# Mutating a minibinder against a Paenibacillus PilZ domain protein

The target was a PilZ domain protein from Paenibacillus, possibly just one domain of it.

Target sequence: MNIGEGDDADFAYLRHLQTEREKNQHRHFFRVALEIELKLQPKPADRAAGKDEPLVLTTLDISGGGLSFLCPDPLEPSKEVQGSVYLRTNIHQKHIPFTGKIISCTRHTDQKYRIALKFVEIKDTFRSDIIRFCLYKQTEMRNKFKNYPI

Starting minibinder: SLDDYLRELDRIDRELDSIPSEFSGGEEYSARQLREFVRLARSQVEAEKRRLAAGEPPAAAAGNEVDAEGIPELIRAIKEMVREAKAQARPVQ

Predicted structure:
């Protein structure tokens, strides 16, 4: 439908900026590259077929606003999913339930999709728990990999 | 504004001066970690300030960068951790 809507570089550039802004709208929270256990509830169709066990996955990154992961099956953007992440430290263990919306799904390899979701229902205290966990893990990783502290 | 957030982080940093340096409220609440959290949050605010001053779009989705919408939640979480640490770190006098 956008064929013939002005073809100079200014219009193409503006469309590019809008697309990049839409891709970036889900990164406004502090995000840490962390592999955390993620469980997603099965789709309604799978539940109707008697497959009611959660899909167990591992995150690529997480923030107070959402997370991303690799999945063998595609998930359709705009669909909502229910799931949980398992936050674990040496002295604390906590399951964080959430409702998320799939924001993007892109092919990562022949066998895997990179999927991002944002939290659309999550208690404020649980969001705070995720943010605290991200802060803790960020500093923990820095300390473990320092060989020569200043 | 982003300058308001920097002033808030300065206030939090001063509040940390009242917490004993040996304080540990389970690894998430050590005095050293709380100062590191403030430092990380400040770096995010400063990066966003530079980006806005340069007229650049929000940072690309990578690493641990936060934009202006995520900064308040980050600061709120740090404030709560510091408030809890102050309540737990009663001086032994």
């Amino acid at each position: 439908m956008n064929i013939g809507e002005g073809d100079d570089a200014d219009f193409a550039y503006l469309r590019h900026l809008q697309t990049e802004r839409e891709k970036n709208q889900h990164r406004h929270f502090f995000r840490v590259a962390l592999e955390i256990e993620l469980k997603l509830q099965p789709k309604p169709a799978d539940r109707a077929a008697g497959k009611d066990e959660p899909l167990v996955l591992t995150t690529l990154d997480i923030s107070g606003g959402g997370l991303s992961f690799l999945c063998p099956d595609p998930l359709e953007p705009s669909k909502e999913v229910q799931g949980s992440v398992y936050l674990r430290t040496n002295i604390h263990q906590k399951h964080i339930p959430f409702t998320g919306k799939i924001i993007s799904c892109t092919r990562h390899t022949d066998q895997k999709y990179r999927i991002a979701l944002k939290f659309v229902e999550i208690k404020d205290t649980f969001r705070s728990d995720i943010i605290r966990f991200c802060l803790y893990k960020q500093t923990e990783m820095r300390n473990k990999f320092k060989n020569y502290p200043i | 504004s982003l300058d308001d957030y920097l002033r808030e982080l300065d206030r939090i940093d001063r509040e940390l001066d009242s917490i004993p340096s040996e304080f540990s409220g389970g690894e998430e609440y050590s005095a050293r970690q709380l100062r590191e959290f403030v430092r990380l949050a400040r770096s995010q605010v400063e990066a966003e300030k530079r980006r806005l001053a340069a007229g650049e779009p929000p940072a690309a989705a990578a690493g641990n960068e936060v934009d202006a919408e995520g900064i308040p939640e980050l600061i709120r979480a740090i404030k709560e951790m510091v408030r809890e640490a102050k309540a737990q770190a009663r001086p032994v006098q």

All structures and binding outcomes here were computed by a model, and none was measured.

## The loop before helix 3

The first mutant paired Arg39→Gln in the binder's helix 2 with Val66→Ala in a loop. Arg39 had no consistent target contact, while Val66 rested on target Phe29 and Phe30. Predicted binding improved, making this the current lead. Neither new residue held a contact, and the binder shifted, its Asn64 and Asp67 losing their packing on target Phe30 and His28. The contacts did not explain the gain.

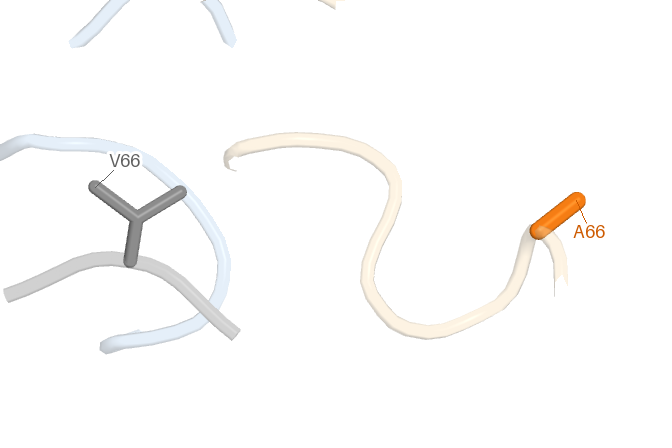
Val66→Ala, with the old binder laid onto the new pose, the old side chain gray and the new one orange; target residues, blue in close-ups, are too distant to appear here. These views use one predicted model apiece and draw its polar contacts as dashes; the discussion ignores those that don't recur across predictions.

Next came Asp67→Ser and Glu73→Phe. Asp67 grazed target His28, and Glu73, in helix 3, lay against target Phe29 and Arg127. The calculation favored the pair, which was carried forward. Phe73 kept the same partners in a shifted pose, probably suiting the neighboring aromatic ring better than a carboxylate had. Ser67 formed a backbone-to-backbone hydrogen bond with target His28, and binder Gly63 and Asn64 gained backbone hydrogen bonds to target Arg31. Either mutation could have been responsible.

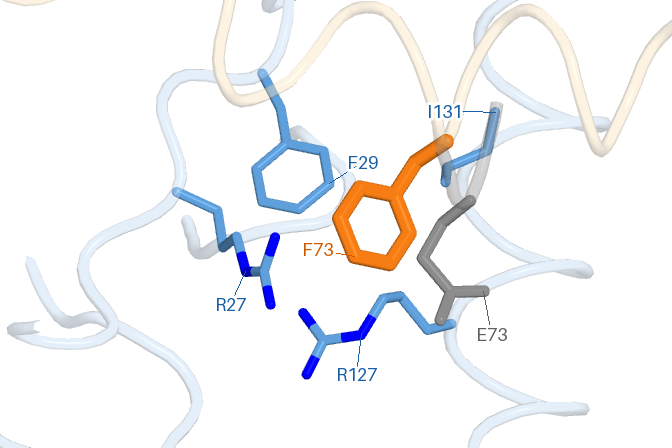
Glu73→Phe with target Arg27, Phe29, Arg127 and Ile131.

## Along helix 3

Ala60→Tyr changed a loop residue that brushed target Arg31, and its companion Met81→Trp changed a helix 3 residue lying on target Arg132. The predicted loss was large. The model could not place the binder reliably, so crowding by either bulky ring was only a guess.

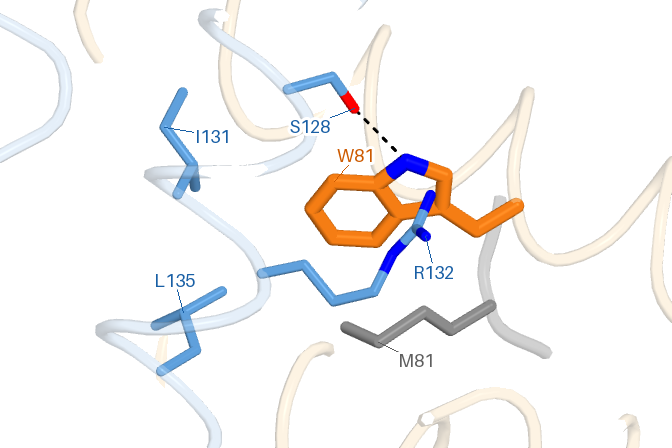
Met81→Trp with target Ser128, Ile131, Arg132 and Leu135.

Ala77→Leu, made alone, enlarged a side chain that sat against target Ile131. It was predicted to be strongly deleterious. Leucine reached target Arg132 as well, but the binder moved, and its loop lost the backbone pairing with target His28 and Arg31. Alanine probably let the helix sit close enough for those bonds to form.

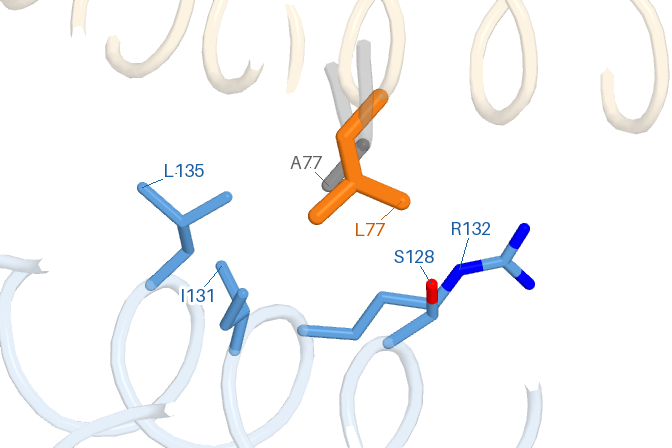
Ala77→Leu with target Ser128, Ile131, Arg132 and Leu135.

Another mutant combined Phe73→Trp with Glu80→Lys. Phe73 touched target Phe29 and Arg127, while Glu80 skimmed target Ser128 and Arg132. Predicted binding was sharply reduced. Tryptophan added contacts with target Asp124 and Ile131, but lysine put a positive charge beside Arg132, and binder Gly63 lost its bond to target Arg31. Repulsion was a plausible cause, though the larger ring may have contributed.

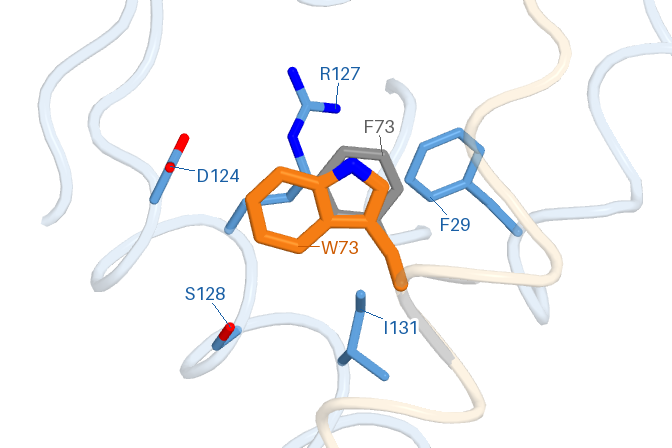
Phe73→Trp with target Phe29, Asp124, Arg127 and Ile131, the old binder laid onto the new pose.

## Helix 2 and the surface around target Leu135

Phe37→Tyr added a hydroxyl to a helix 2 ring that lay across target Leu135, Tyr136 and Thr139. This brought a predicted gain, and the mutant became the current lead. Tyrosine kept the same neighbors, while binder Ala66 came off target Phe29. The hydroxyl may have suited this partly polar surface, but no new hydrogen bond appeared to explain the result.

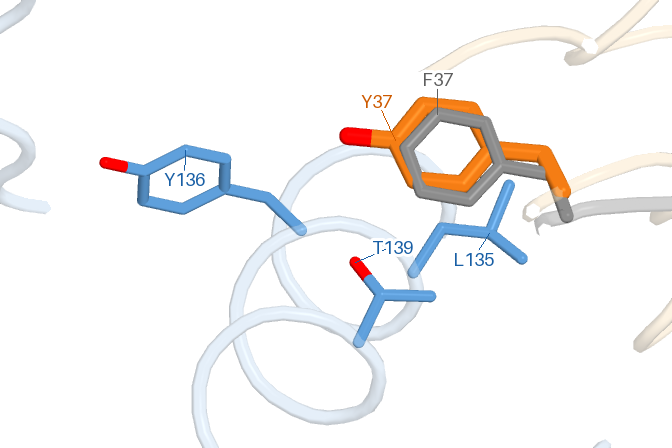
Phe37→Tyr with target Leu135, Tyr136 and Thr139.

One turn along the helix, Leu40→Tyr replaced a side chain nestled against target Phe30 and Gln138. The calculation strongly disfavored it. Tyrosine traded Phe30 for target Leu135 and hydrogen-bonded to Gln138. The pose shifted, however, breaking the bonds from binder Glu36 to target Asn143 and from binder Asn64 to target Arg31. The ring seemed too large to fit without disturbing other contacts.

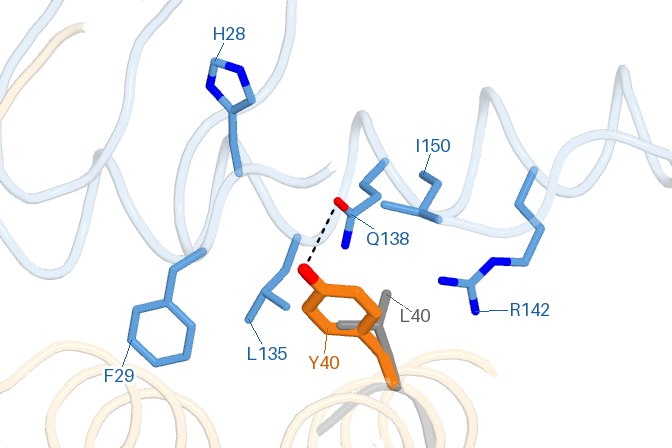
Leu40→Tyr with target Phe29, Leu135, Gln138 and Arg142, the old binder laid onto the new pose.

Tyr37→Lys was tried with Ser67→Leu. Tyr37 covered target Leu135, Tyr136 and Thr139, and Ser67 hydrogen-bonded to target His28. By the model, this mutant was far less likely to bind. No dependable pose emerged, and losing either the aromatic surface or the small polar loop residue could have mattered.

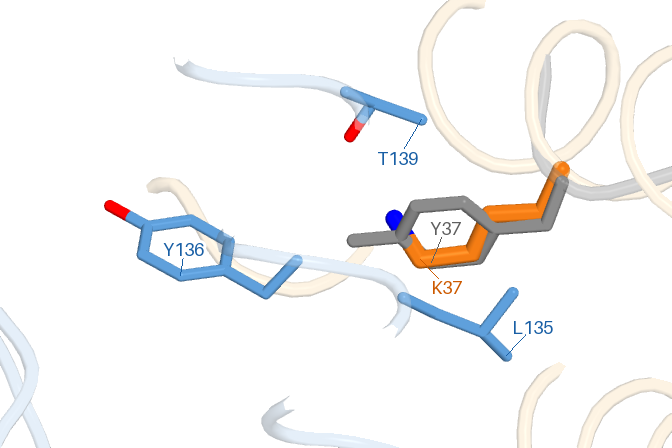
Tyr37→Lys with target Leu135, Tyr136 and Thr139, the mutant laid onto the earlier pose.

Leu40→Tyr was then paired with Glu36→Gln. In the current lead, Leu40 touched target Phe30 and Gln138, and Glu36 hydrogen-bonded to target Asn143. A large predicted loss followed, and the binder's placement was uncertain. Since the tyrosine had been disfavored alone, the glutamine's role was unclear.

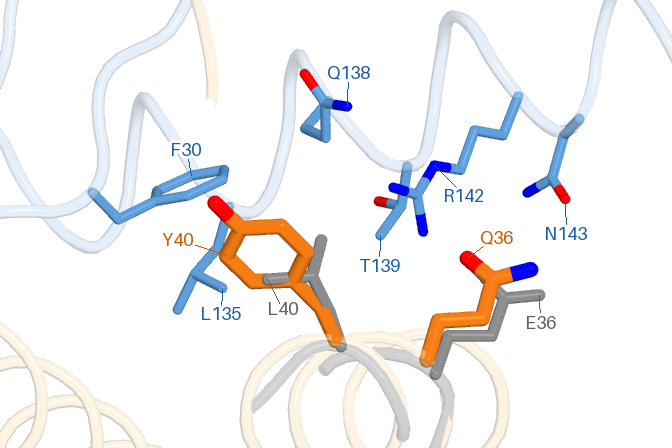
Leu40→Tyr and Glu36→Gln with target Phe30, Leu135, Gln138 and Asn143, the mutant laid onto the earlier pose.

Ile78→Gly removed a helix 3 side chain that leaned on target Leu135. Predicted binding was greatly reduced, and the model settled on no clear arrangement. Glycine offers no hydrophobic side chain and tends to loosen helices, so both packing and fold may have suffered.

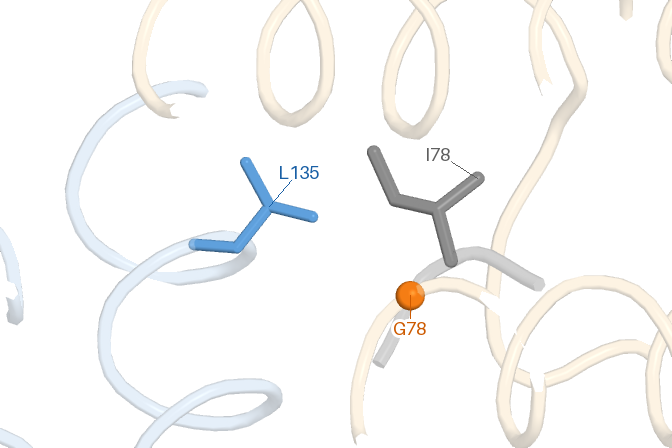
Ile78→Gly with target Leu135.

Gln44→Asn shortened a helix 2 residue that only just reached target Phe30. The mutation was predicted to be highly deleterious. Asparagine made no lasting contact, and the pose shifted, parting binder Glu36, Tyr37 and Leu40 from target Asn143, Tyr136 and Gln138, respectively. The faint original contact hardly explained this, but asparagine's weaker preference for helices may have played a part.

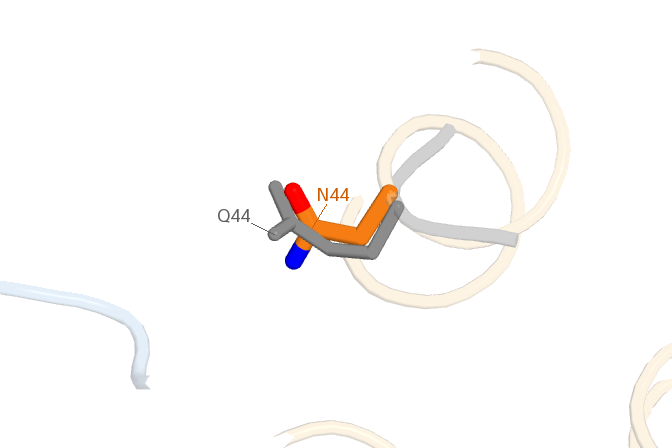
Gln44→Asn, with the old binder laid onto the new pose and no target residue near enough to draw.

## Around target Arg132 and Phe30

The next mutant carried Glu28→Leu and Met81→Gln. Binder Glu28, in a loop, touched target Ile91, while Met81 lay along target Arg132. The pair was heavily disfavored by the calculation, with no trustworthy pose to inspect. Both mutants that replaced Met81 had now fared poorly, hinting that its flexible, nonpolar chain suited the site, but neither isolated it.

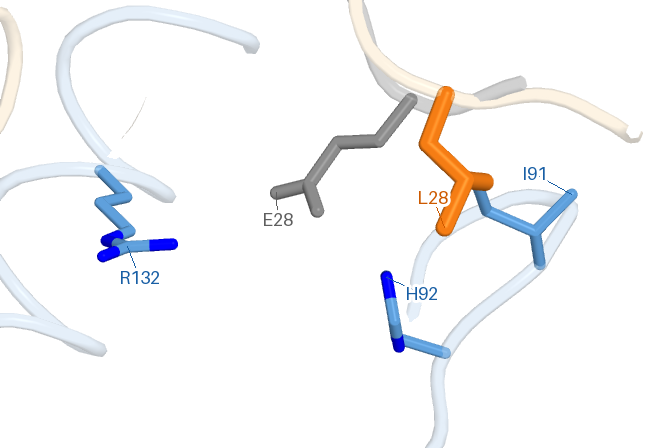
Glu28→Leu with target Ile91, His92 and Arg132, the mutant laid onto the earlier pose.

Leu40→Tyr was also combined with Arg76→Lys. Leu40 sat on target Phe30 and Gln138, and Arg76, in helix 3, grazed target Asp124. Predicted binding was reduced. Lysine made only glancing contacts, while tyrosine again swapped Phe30 for target Leu135. The binder shifted and lost its backbone pairing with target His28 and Arg31, a likely source of the penalty.

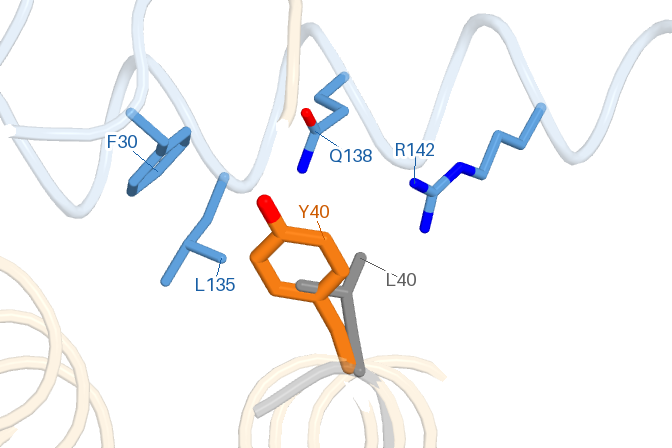
Leu40→Tyr with target Phe30, Leu135, Gln138 and Arg142, the old binder laid onto the new pose.

Arg32→Ala, at a helix 2 position with no regular target partner, accompanied Leu40→Tyr at the contact with target Phe30 and Gln138. The result was a predicted loss. This time tyrosine kept both partners and added target Leu135, and binder Arg76 gained a salt bridge to target Asp124. Yet binder Glu36 and Asn64 lost their bonds to target Asn143 and Arg31. The Asn64 bond had vanished in every Tyr40 mutant with a clear pose, suggesting a cost that new contacts did not repay.

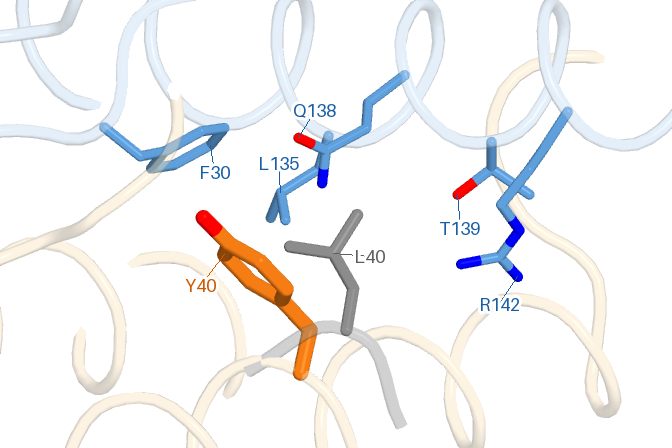
Leu40→Tyr with target Phe30, Leu135, Gln138, Thr139 and Arg142.

Arg32→Met came with Leu74→Trp. Arg32 had no stable contact, whereas Leu74, in helix 3, pressed against target Leu135. The model rated the mutant much less likely to bind. Met32 remained unengaged, and tryptophan touched both Leu135 and target Phe30. In the altered pose, binder Leu40 left Phe30, and the loop lost its backbone pairing with target His28 and Arg31. The large ring may have acted as a wedge.

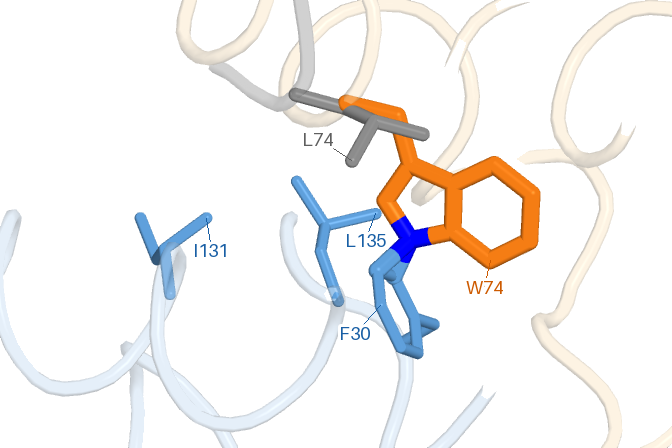
Leu74→Trp with target Phe30, Ile131 and Leu135.

Glu84→Pro replaced a helix 3 residue that formed a salt bridge with target Arg132. It was predicted to be strongly deleterious, and no reliable complex emerged. Proline carries no charge and cannot donate a helical backbone hydrogen bond, and either property could have caused the loss.

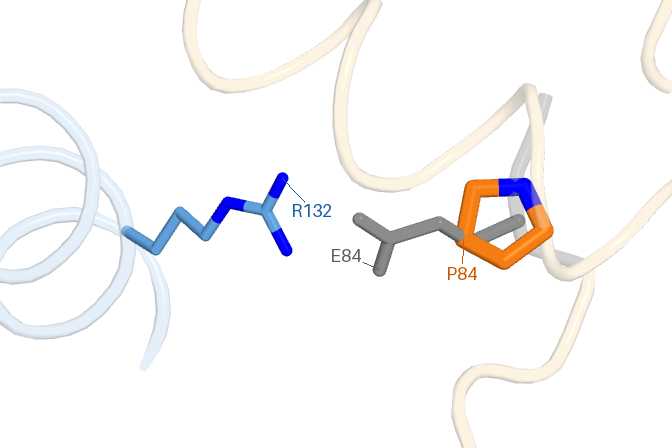
Glu84→Pro with target Arg132, the mutant laid onto the earlier pose.

## The whole interface

The best design carried Phe37→Tyr, Arg39→Gln, Val66→Ala, Asp67→Ser and Glu73→Phe. Its predicted binding was greatly improved over the start, and its interface was modelled with confidence.

Final sequence: SLDDYLRELDRIDRELDSIPSEFSGGEEYSARQLREYVQLARSQVEAEKRRLAAGEPPAAAAGNEASAEGIPFLIRAIKEMVREAKAQARPVQ

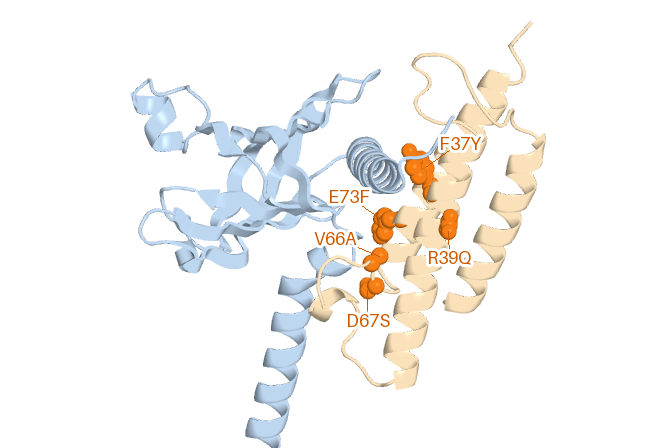
The final complex, with the target pale blue, the binder pale orange and side chains that differ from the start as orange spheres.

The predictions favored a binder loop whose backbone hydrogen-bonded to target His28 and Arg31, through Gly63, Asn64 and Ser67. Small side chains at binder positions 66 and 67 and a phenylalanine at 73, against target Phe29 and Arg127, belonged to this arrangement, though each arrived as half of a pair.

Against the target helix, the calculation preferred tyrosine at binder position 37 over target Leu135, Tyr136 and Thr139, and a small Ala77 opposite target Ile131. It also favored keeping the binder's medium-sized aliphatic residues, Leu40 on target Phe30 and Gln138, and Leu74 and Ile78 on target Leu135. Around target Arg132, the preferred binder had acidic Glu80 and Glu84 with nonpolar Met81, and its helix 2 retained Gln44 and the bond from Glu36 to target Asn143.

The predictions argued against extra bulk at binder positions 40 and 77 and probably 74, and against glycine at 78, proline at 84 and asparagine at 44. A positive charge beside target Arg132 was also suspect. Added side-chain contacts did not rescue any mutant whose loop lost its backbone bonds to the target.